# Substitutions in a nanobody against a YCII-related protein

The target is a YCII-related domain-containing protein from Nitrososphaerota.

Target sequence: MPYFVVLLETIAGVEPTQNQRRSHLDHLASLKARGILFASGRFKDGSGGLYILEAKNIEEARSLAESDPYVKFGLRRCTVKEWDRVY

Starting nanobody, the first template, numbered sequentially along its chain: QVQLQESGGGLVQPGGSLRLSCSASGSISSFKVLGWYRQALGKQRELVANILSDLDTMYIDSVKGRFTISRDNAKNMVYLQMNSLKPEDTAVYFCNAYSYSLRRPGYDKLYWGQGTQVTVSS

Structure prediction before any mutation:
């Protein structure tokens, strides 16, 4: 199963509410329960975070990323890249 | 390039109503997210409401039931109906528009209006 990095970056002047942060965490919990969330974490400098998905292809990975409330509501800038895991 | 211009702000008594309008210089149908933010004196800009291209909406808790966001793609307008206004709603209100595509990273576009003042005071 291919891996995909979902990179989320802060947008100047745009900050999620507490409820929107909860919805994002619920999204991640759903992915984990489906066995497709490989890893997730926030950057210590506060610039954003990333999570890593297992998906069939880039189109599926983009669809999963866009279902994230942070992406759907434009609360983070999102980049999705296929990731060749070597370790 | 899209320019956004807010209007409809002003001075209103507590309990009153205002309708804010945001006029876009181009089509808004391609923007997945349209929103209203506000910034009170000495505070950070905060989200008030968003509306998506599929008309799904989100509101912060302090305005739920009092404020309604809407969009008119044919007129390139975004609206914020504000009812039961309170002094704590006093702020400069900004509209914004966000367009993105995960198939074209780096081509996302975020536009802000210049803001319109809303003052709720007796």
């Amino acid at each position: 199963m291919p891996y995909f990095v979902v990179l989320l970056e802060t947008i100047a002047g745009v900050e999620p509410t507490q409820n929107q942060r909860r919805s994002h965490l619920d999204h991640l919990a759903s992915l984990k329960a489906r066995g497709i969330l490989f890893a997730s974490g926030r950057f210590k400098d506060g610039s954003g975070g990333l999570y890593i998905l297992e998906a069939k292809n880039i189109e599926e990975a983009r669809s999963l990323a866009e279902s994230d409330p942070y992406v759907k509501f434009g609360l983070r800038r999102c980049t999705v890249k296929e990731w060749d895991r070597v370790y | 390039q899209v320019q956004l211009q807010e209007s409809g702000g002003g001075l209103v008594q507590p309990g009153g109503s205002l309708r804010l309008s945001c006029s876009a210089s181009g089509s808004i149908s391609s923007f997945k997210v349209l929103g209203w933010y506000r910034q009170a004196l000495g505070k950070q800009r905060e989200l008030v409401a968003n509306i998506l291209s599929d008309l799904d909406t989100m509101y912060i808790d302090s305005v739920k039931g009092r404020f309604t966001i809407s969009r008119d793609n044919a007129k390139n307008m975004v609206y914020l109906q504000m009812n039961s206004l309170k002094p704590e709603d006093t702020a400069v209100y900004f509209c914004n528009a966000y367009s993105y595509s995960l198939r074209r990273p780096g081509y996302d576009k975020l536009y802000w209006g210049q803001g319109t003042q809303v003052t709720v005071s007796s």

All structures and binding effects described here come from computer prediction, with none measured in a laboratory.

## The CDR2 and CDR3 loops

What happens when the binder's CDR2 takes D to P at position 56? The substitution is predicted to be very harmful. D56 forms a salt bridge with target K72, whereas the proline candidate cannot be placed reliably on the target. Proline removes the charge and restricts the backbone, and either could be responsible.

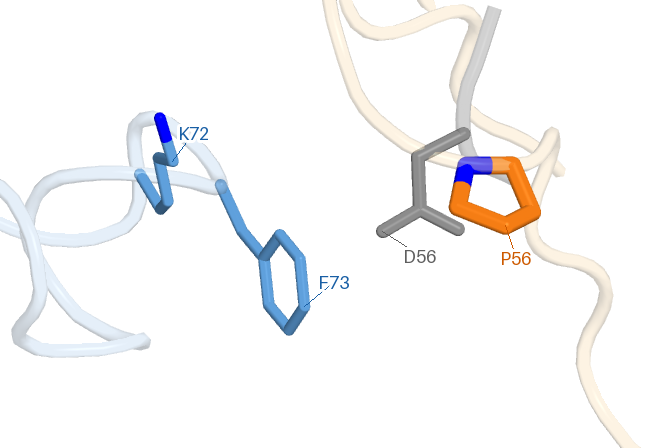
D to P at position 56 beside target K72 and F73, with the old side chain gray, the new one orange and target residues blue. In every panel, a dashed line is a polar contact in that particular model; the text goes by what most predictions agree on, which may be fewer bonds.

How does L to Q at position 102, in CDR3, fare? It is far inferior by the score. L102 rests against target R62 and C78, and its backbone hydrogen-bonds to R62. With glutamine, the model finds no dependable binding arrangement, which suggests that a polar amide is a poor replacement for leucine's hydrocarbon here.

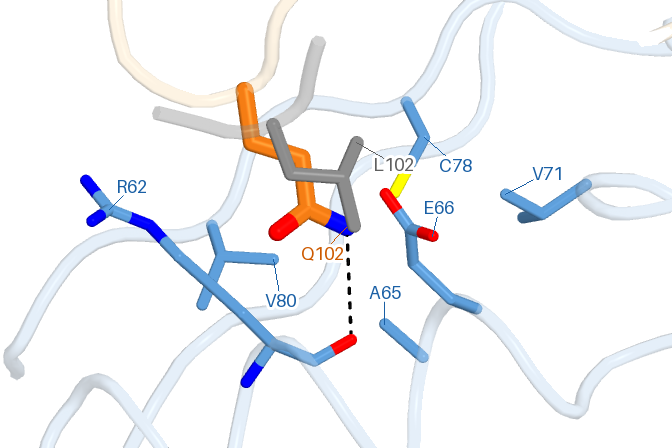
L to Q at position 102, with target R62, E66 and C78 among the residues drawn.

What comes of pairing M to L at position 58, in CDR2, with Y to W at position 100? The pair is computed to be favorable, and this candidate becomes the template. L58 touches target Q20 and F73, as methionine does. Y100 lies against target E66 and V71, hydrogen-bonding to E66 and the V71 backbone, while W100 gives up those bonds and covers V71 and G74. The broader ring may suit that surface, but neither substitution can be credited alone.

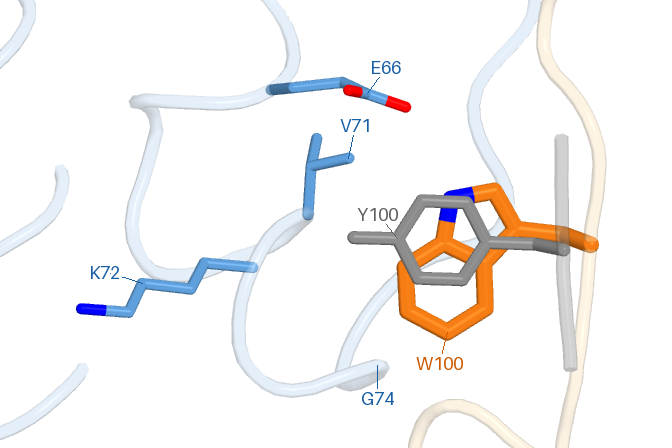
Y to W at position 100 near target E66, V71, K72 and G74.

Can CDR3 take L to V at position 102 together with R to N at position 103? The prediction is that this is severely harmful. In the template, L102 contacts target R62, E66 and C78, while R103 lies along R62, despite their like charges, and forms a salt bridge with target E59. The candidate has no trustworthy placement. Valine's shorter reach, the missing charge or both may be to blame.

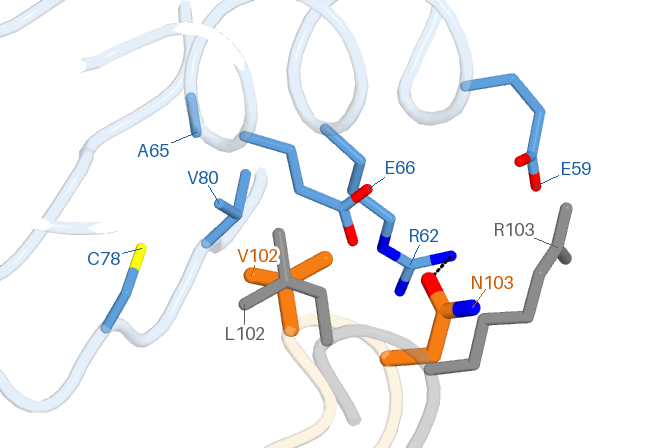
L to V at position 102 and R to N at position 103, near target E59, R62, E66 and C78.

And what of L to N at position 102 alone? This is computed to be strongly unfavorable. Leucine's contacts with target R62, E66 and C78 give way to an uncertain complex. Asparagine is close to leucine in size and shape, so its polarity is the likelier problem.

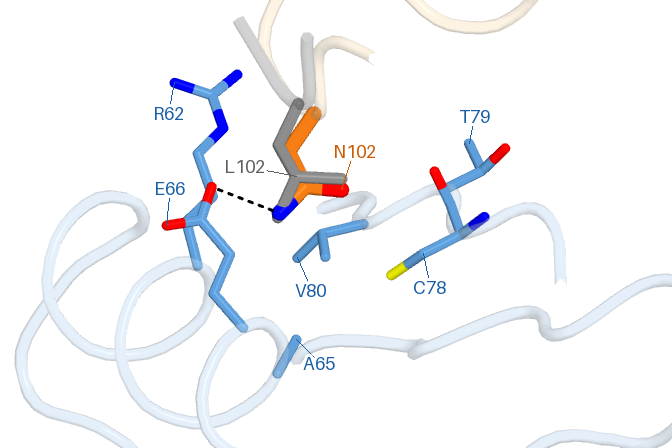
L to N at position 102, with nearby target residues including R62, E66 and C78.

## CDR2 and the surface around target F73

Does L to I at position 52 make a difference? It is predicted to be harmless, with no real gain, so the template stays. Both isomers lie against K72 and F73 on a target helix. Rearranging the same amount of hydrocarbon apparently matters little.

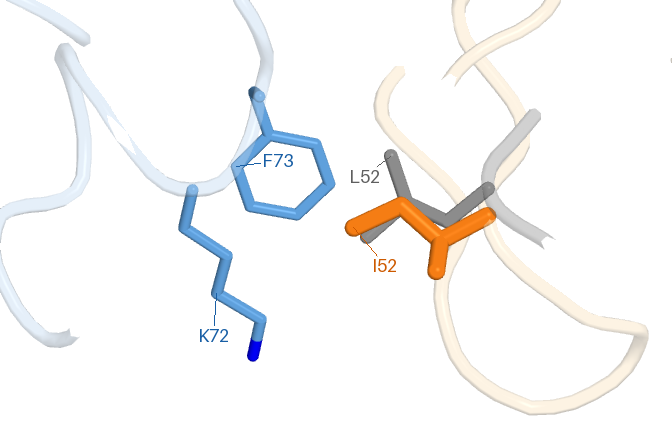
L to I at position 52 beside target K72 and F73.

How does L to T at position 52 compare? This candidate is far superior by the score and takes over as the template. T52 keeps leucine's contact with target F73 but no longer reaches K72, and binder D56 now settles against both. A smaller side chain may give that neighbor room. Branching near the backbone is unlikely to be the whole reason, since isoleucine shares it.

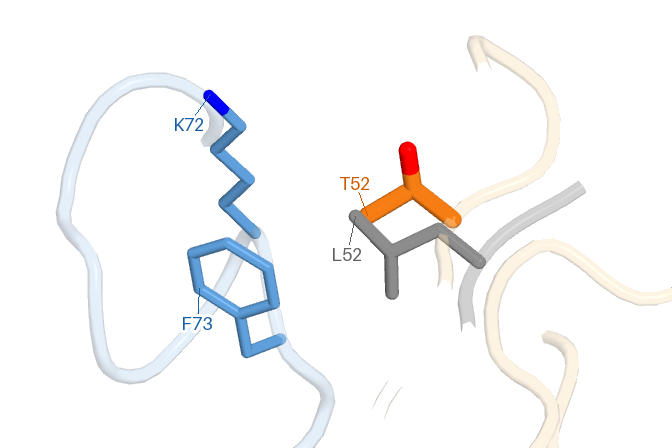
L to T at position 52 beside target K72 and F73.

What does L to R at position 58 do? It is computed to be unfavorable. Leucine touches target Q20 and F73, but arginine keeps only F73. Elsewhere, binder N50 meets F73, I60 meets target T17, and W100 hydrogen-bonds to target E66. These gains evidently do not compensate, perhaps because a long, charged side chain fits poorly between Q20 and F73.

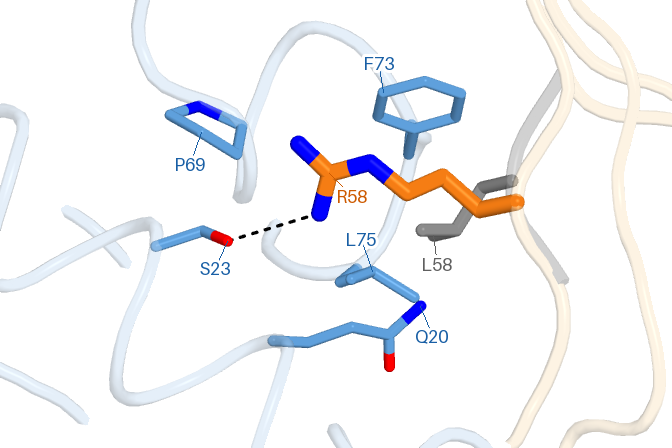
L to R at position 58, with target Q20, F73 and their neighbors.

What about an aromatic ring, with L to F at position 58? By the score, the candidate is inferior. F58 adds target T17 and N19 to leucine's partners, Q20 and F73. However, binder N50 trades its hydrogen bond to the F73 backbone for simple contact, D56 leaves F73, and W100 leaves target V71. The ring seems to win its extra contacts by disturbing others.

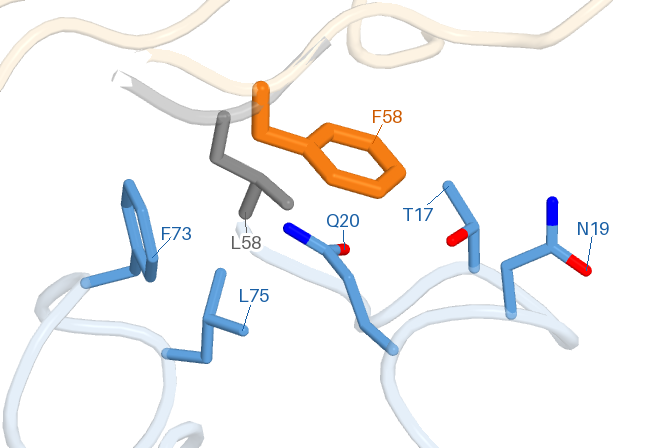
L to F at position 58 among target T17, N19, Q20, F73 and L75.

## CDR3 and its charged neighbors, with position 58

What follows from L to D at position 102 combined with D to Q at position 108? Together they are predicted to be highly harmful. D102 touches target R62 and hydrogen-bonds to it through the backbone, but it loses leucine's contact with C78 and puts a negative charge near target E66. Q108 stays against target R77, with a hydrogen bond replacing the salt bridge, and binder W100 loses target G74. Both substitutions plausibly worsen the charge match, though their shares are unknown.

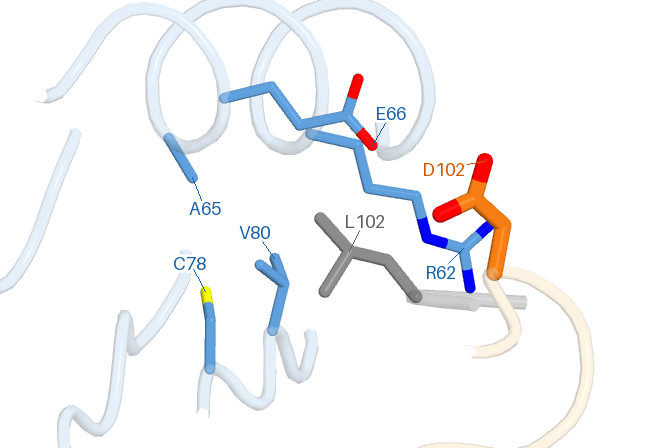
L to D at position 102, near target residues including R62, E66 and C78.

How do L to S at position 58 and R to P at position 103 fare together? The result is computed to be very unfavorable. S58 still touches target F73 and exchanges leucine's packing against Q20 for a hydrogen bond. P103 remains against target R62 but cannot form the salt bridge with E59. Binder I60 gains target T17, and W100 bonds to target E66. Lost hydrocarbon, lost charge or a stiffer CDR3 could each outweigh these additions.

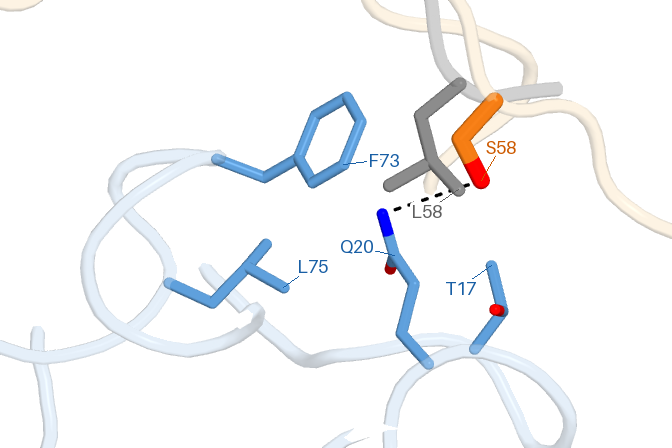
L to S at position 58 near target T17, Q20, F73 and L75.

What is the effect of W to V at position 100 with R to Y at position 103? The score places this candidate far below the template. Tryptophan covers target V71 and G74, whereas valine makes no consistent contact. Y103 touches target R62 without arginine's salt bridge to E59, and binder L102 comes away from R62. This stretch of CDR3 appears to loosen, though the cause cannot be pinned on one substitution.

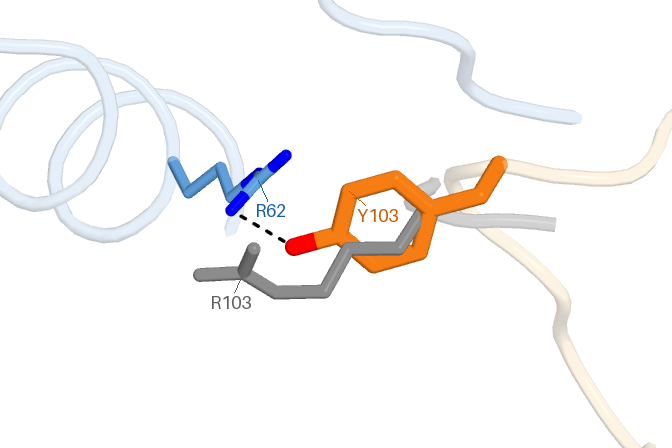
R to Y at position 103 beside target R62, with the old binder laid onto the new pose.

Is there room for L to Y at position 102? The substitution is predicted to be harmful, though less so than either amide. Tyrosine keeps target R62, E66 and C78, reaches V80 and hydrogen-bonds to E66. Meanwhile, binder W100 loses target G74, and R103 loses its salt bridge with target E59. The ring probably supplies the nonpolar surface this site favors, while its bulk displaces the neighbors.

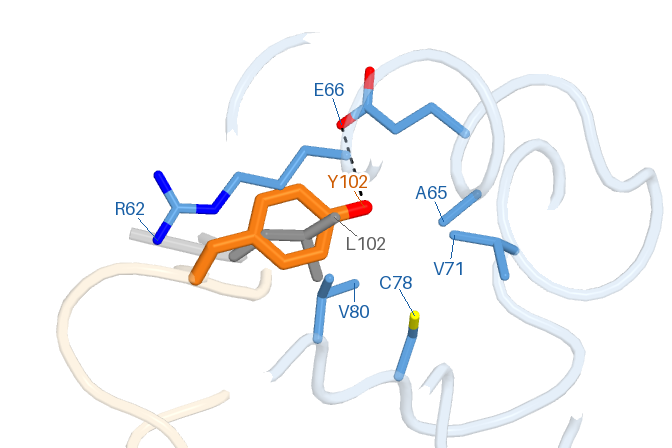
L to Y at position 102, with target R62, E66, C78 and V80 among the residues drawn.

What does S to D at position 101 bring? It is predicted to be helpful, and the candidate is adopted as the template. Neither residue makes steady contact with the target, but the adjacent binder W100 gains a hydrogen bond to target E66. Aspartate may act indirectly by shaping CDR3. The same bond appears in some inferior candidates, so the contacts do not fully explain the gain.

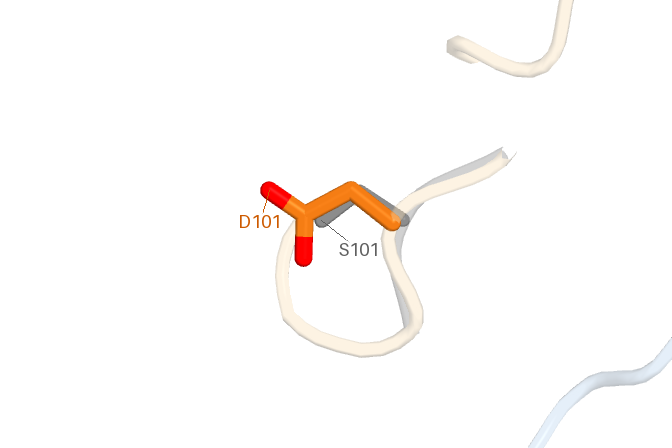
S to D at position 101, with no target residue close enough to be drawn.

How does the template respond to D to P at position 108? The computed effect is unfavorable. Aspartate both lies against R77, on a target strand, and forms a salt bridge with it, while proline only lies against it. The missing charge is a likely cause, although proline may also strain the loop.

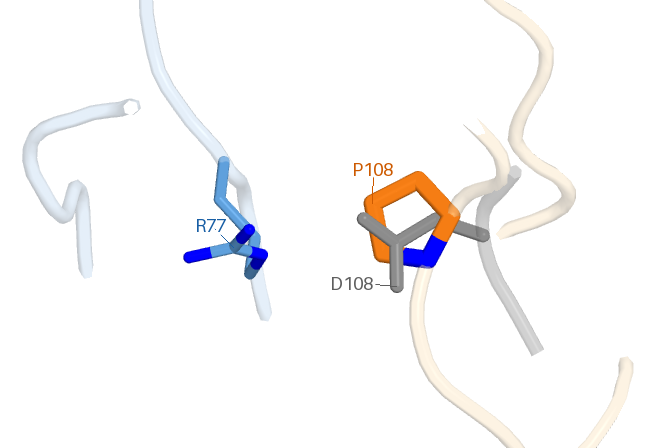
D to P at position 108 beside target R77.

And D to E at position 108? The candidate is about level by the score, and the template keeps D108. Glutamate preserves both the packing and the salt bridge with target R77. Set beside proline, this suggests that the negative charge matters more than the exact length of the side chain.

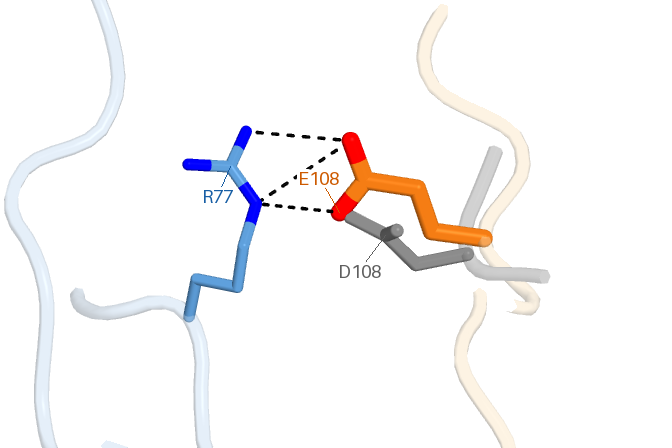
D to E at position 108 beside target R77.

## Binder residues facing target F73, G74 and C78

How does L to N at position 58 turn out? It is computed to be unfavorable. Asparagine touches target Q20 and F73 just as leucine does, but binder D56 loses its contact with F73. A polar amide is probably a poorer partner for that aromatic ring, even at a similar size.

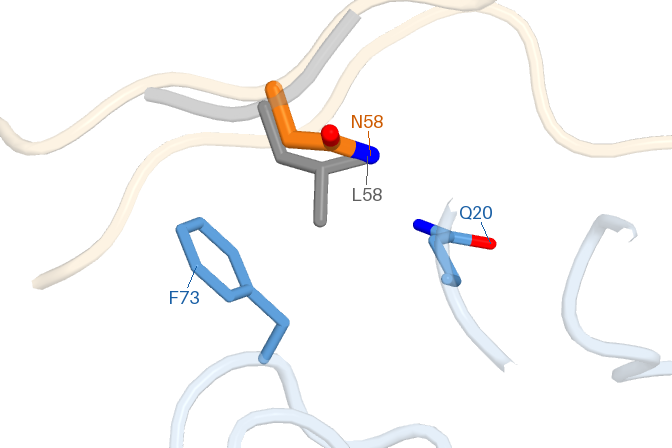
L to N at position 58 beside target Q20 and F73.

What results from T to L at position 57 with L to W at position 58? This CDR2 pair is inferior by the score. Position 57 only grazes target F73 with either residue, while W58 adds target N19 to Q20 and F73. The contacts show no clear cause. Too much bulk at 58 would agree with the phenylalanine result, but L57 may contribute.

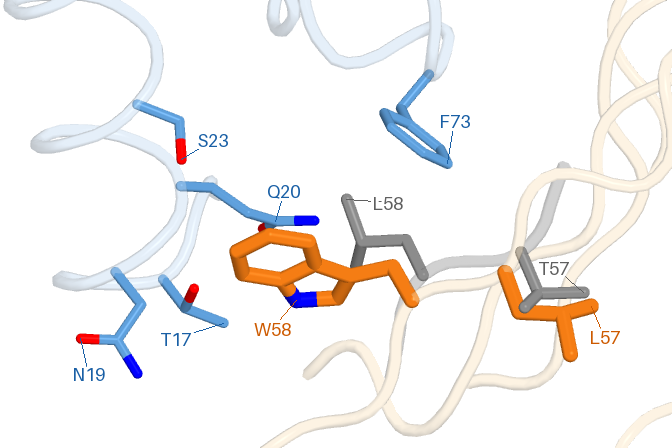
T to L at position 57 and L to W at position 58, near target T17, N19, Q20, S23 and F73.

What happens in CDR3 with Y to V at position 98 and L to E at position 102? The combination is predicted to be very harmful. In the template, Y98 rests on target loop residues I11 and G74, and L102 on target R62, E66 and C78. The candidate yields no credible arrangement on the target. Valine may be too short to replace the ring, and glutamate may repel E66, but the two effects cannot be separated.

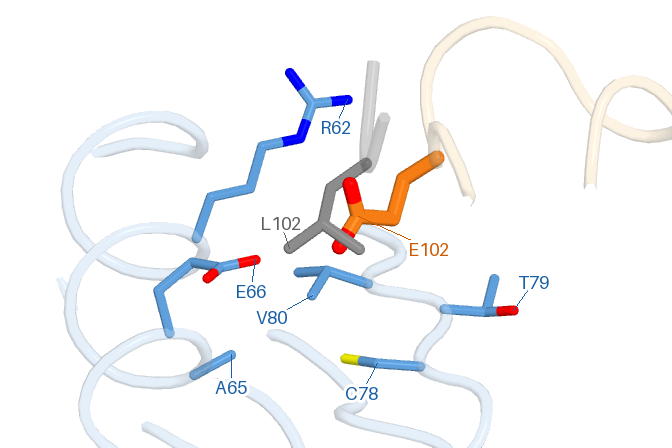
L to E at position 102, with surrounding target residues including R62, E66 and C78.

## The interface as a whole

The best design carries L to T at position 52, M to L at position 58, Y to W at position 100 and S to D at position 101. It is far superior to the starting nanobody by the score, and its interface is predicted with confidence.

Its sequence: QVQLQESGGGLVQPGGSLRLSCSASGSISSFKVLGWYRQALGKQRELVANITSDLDTLYIDSVKGRFTISRDNAKNMVYLQMNSLKPEDTAVYFCNAYSWDLRRPGYDKLYWGQGTQVTVSS

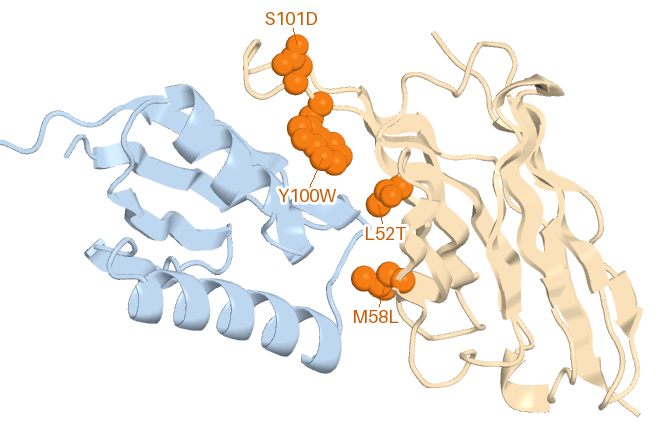
The whole final complex, with the target pale blue, the binder pale orange and the side chains that differ from the start as orange spheres.

Around target F73, the predictions favor a compact fit from binder V33, T52, D56 and L58, with N50 bonding to the target backbone. Position 52 does best with the small threonine. Position 58 favors a medium-sized nonpolar side chain over aromatic, polar or charged ones.

In CDR3, they favor leucine at 102, against target R62, E66 and C78, where amides fare very poorly and tyrosine seems too bulky. The best design also has aromatic rings at 98 and 100, both touching target G74, and arginine at 103 along target R62, though its final model lacks the salt bridge to E59. These three positions are never varied alone, so their preferences are less certain. Aspartate at 101 is favored despite having no steady target contact.

Among the charges, the predictions favor keeping aspartate at 56 opposite target K72 and either acid at 108 opposite target R77, while binder K32, never varied, pairs with target E66. They argue against proline in place of either acid, against polar replacements for L58 and L102, and against bulk that gains contacts at its neighbors' expense.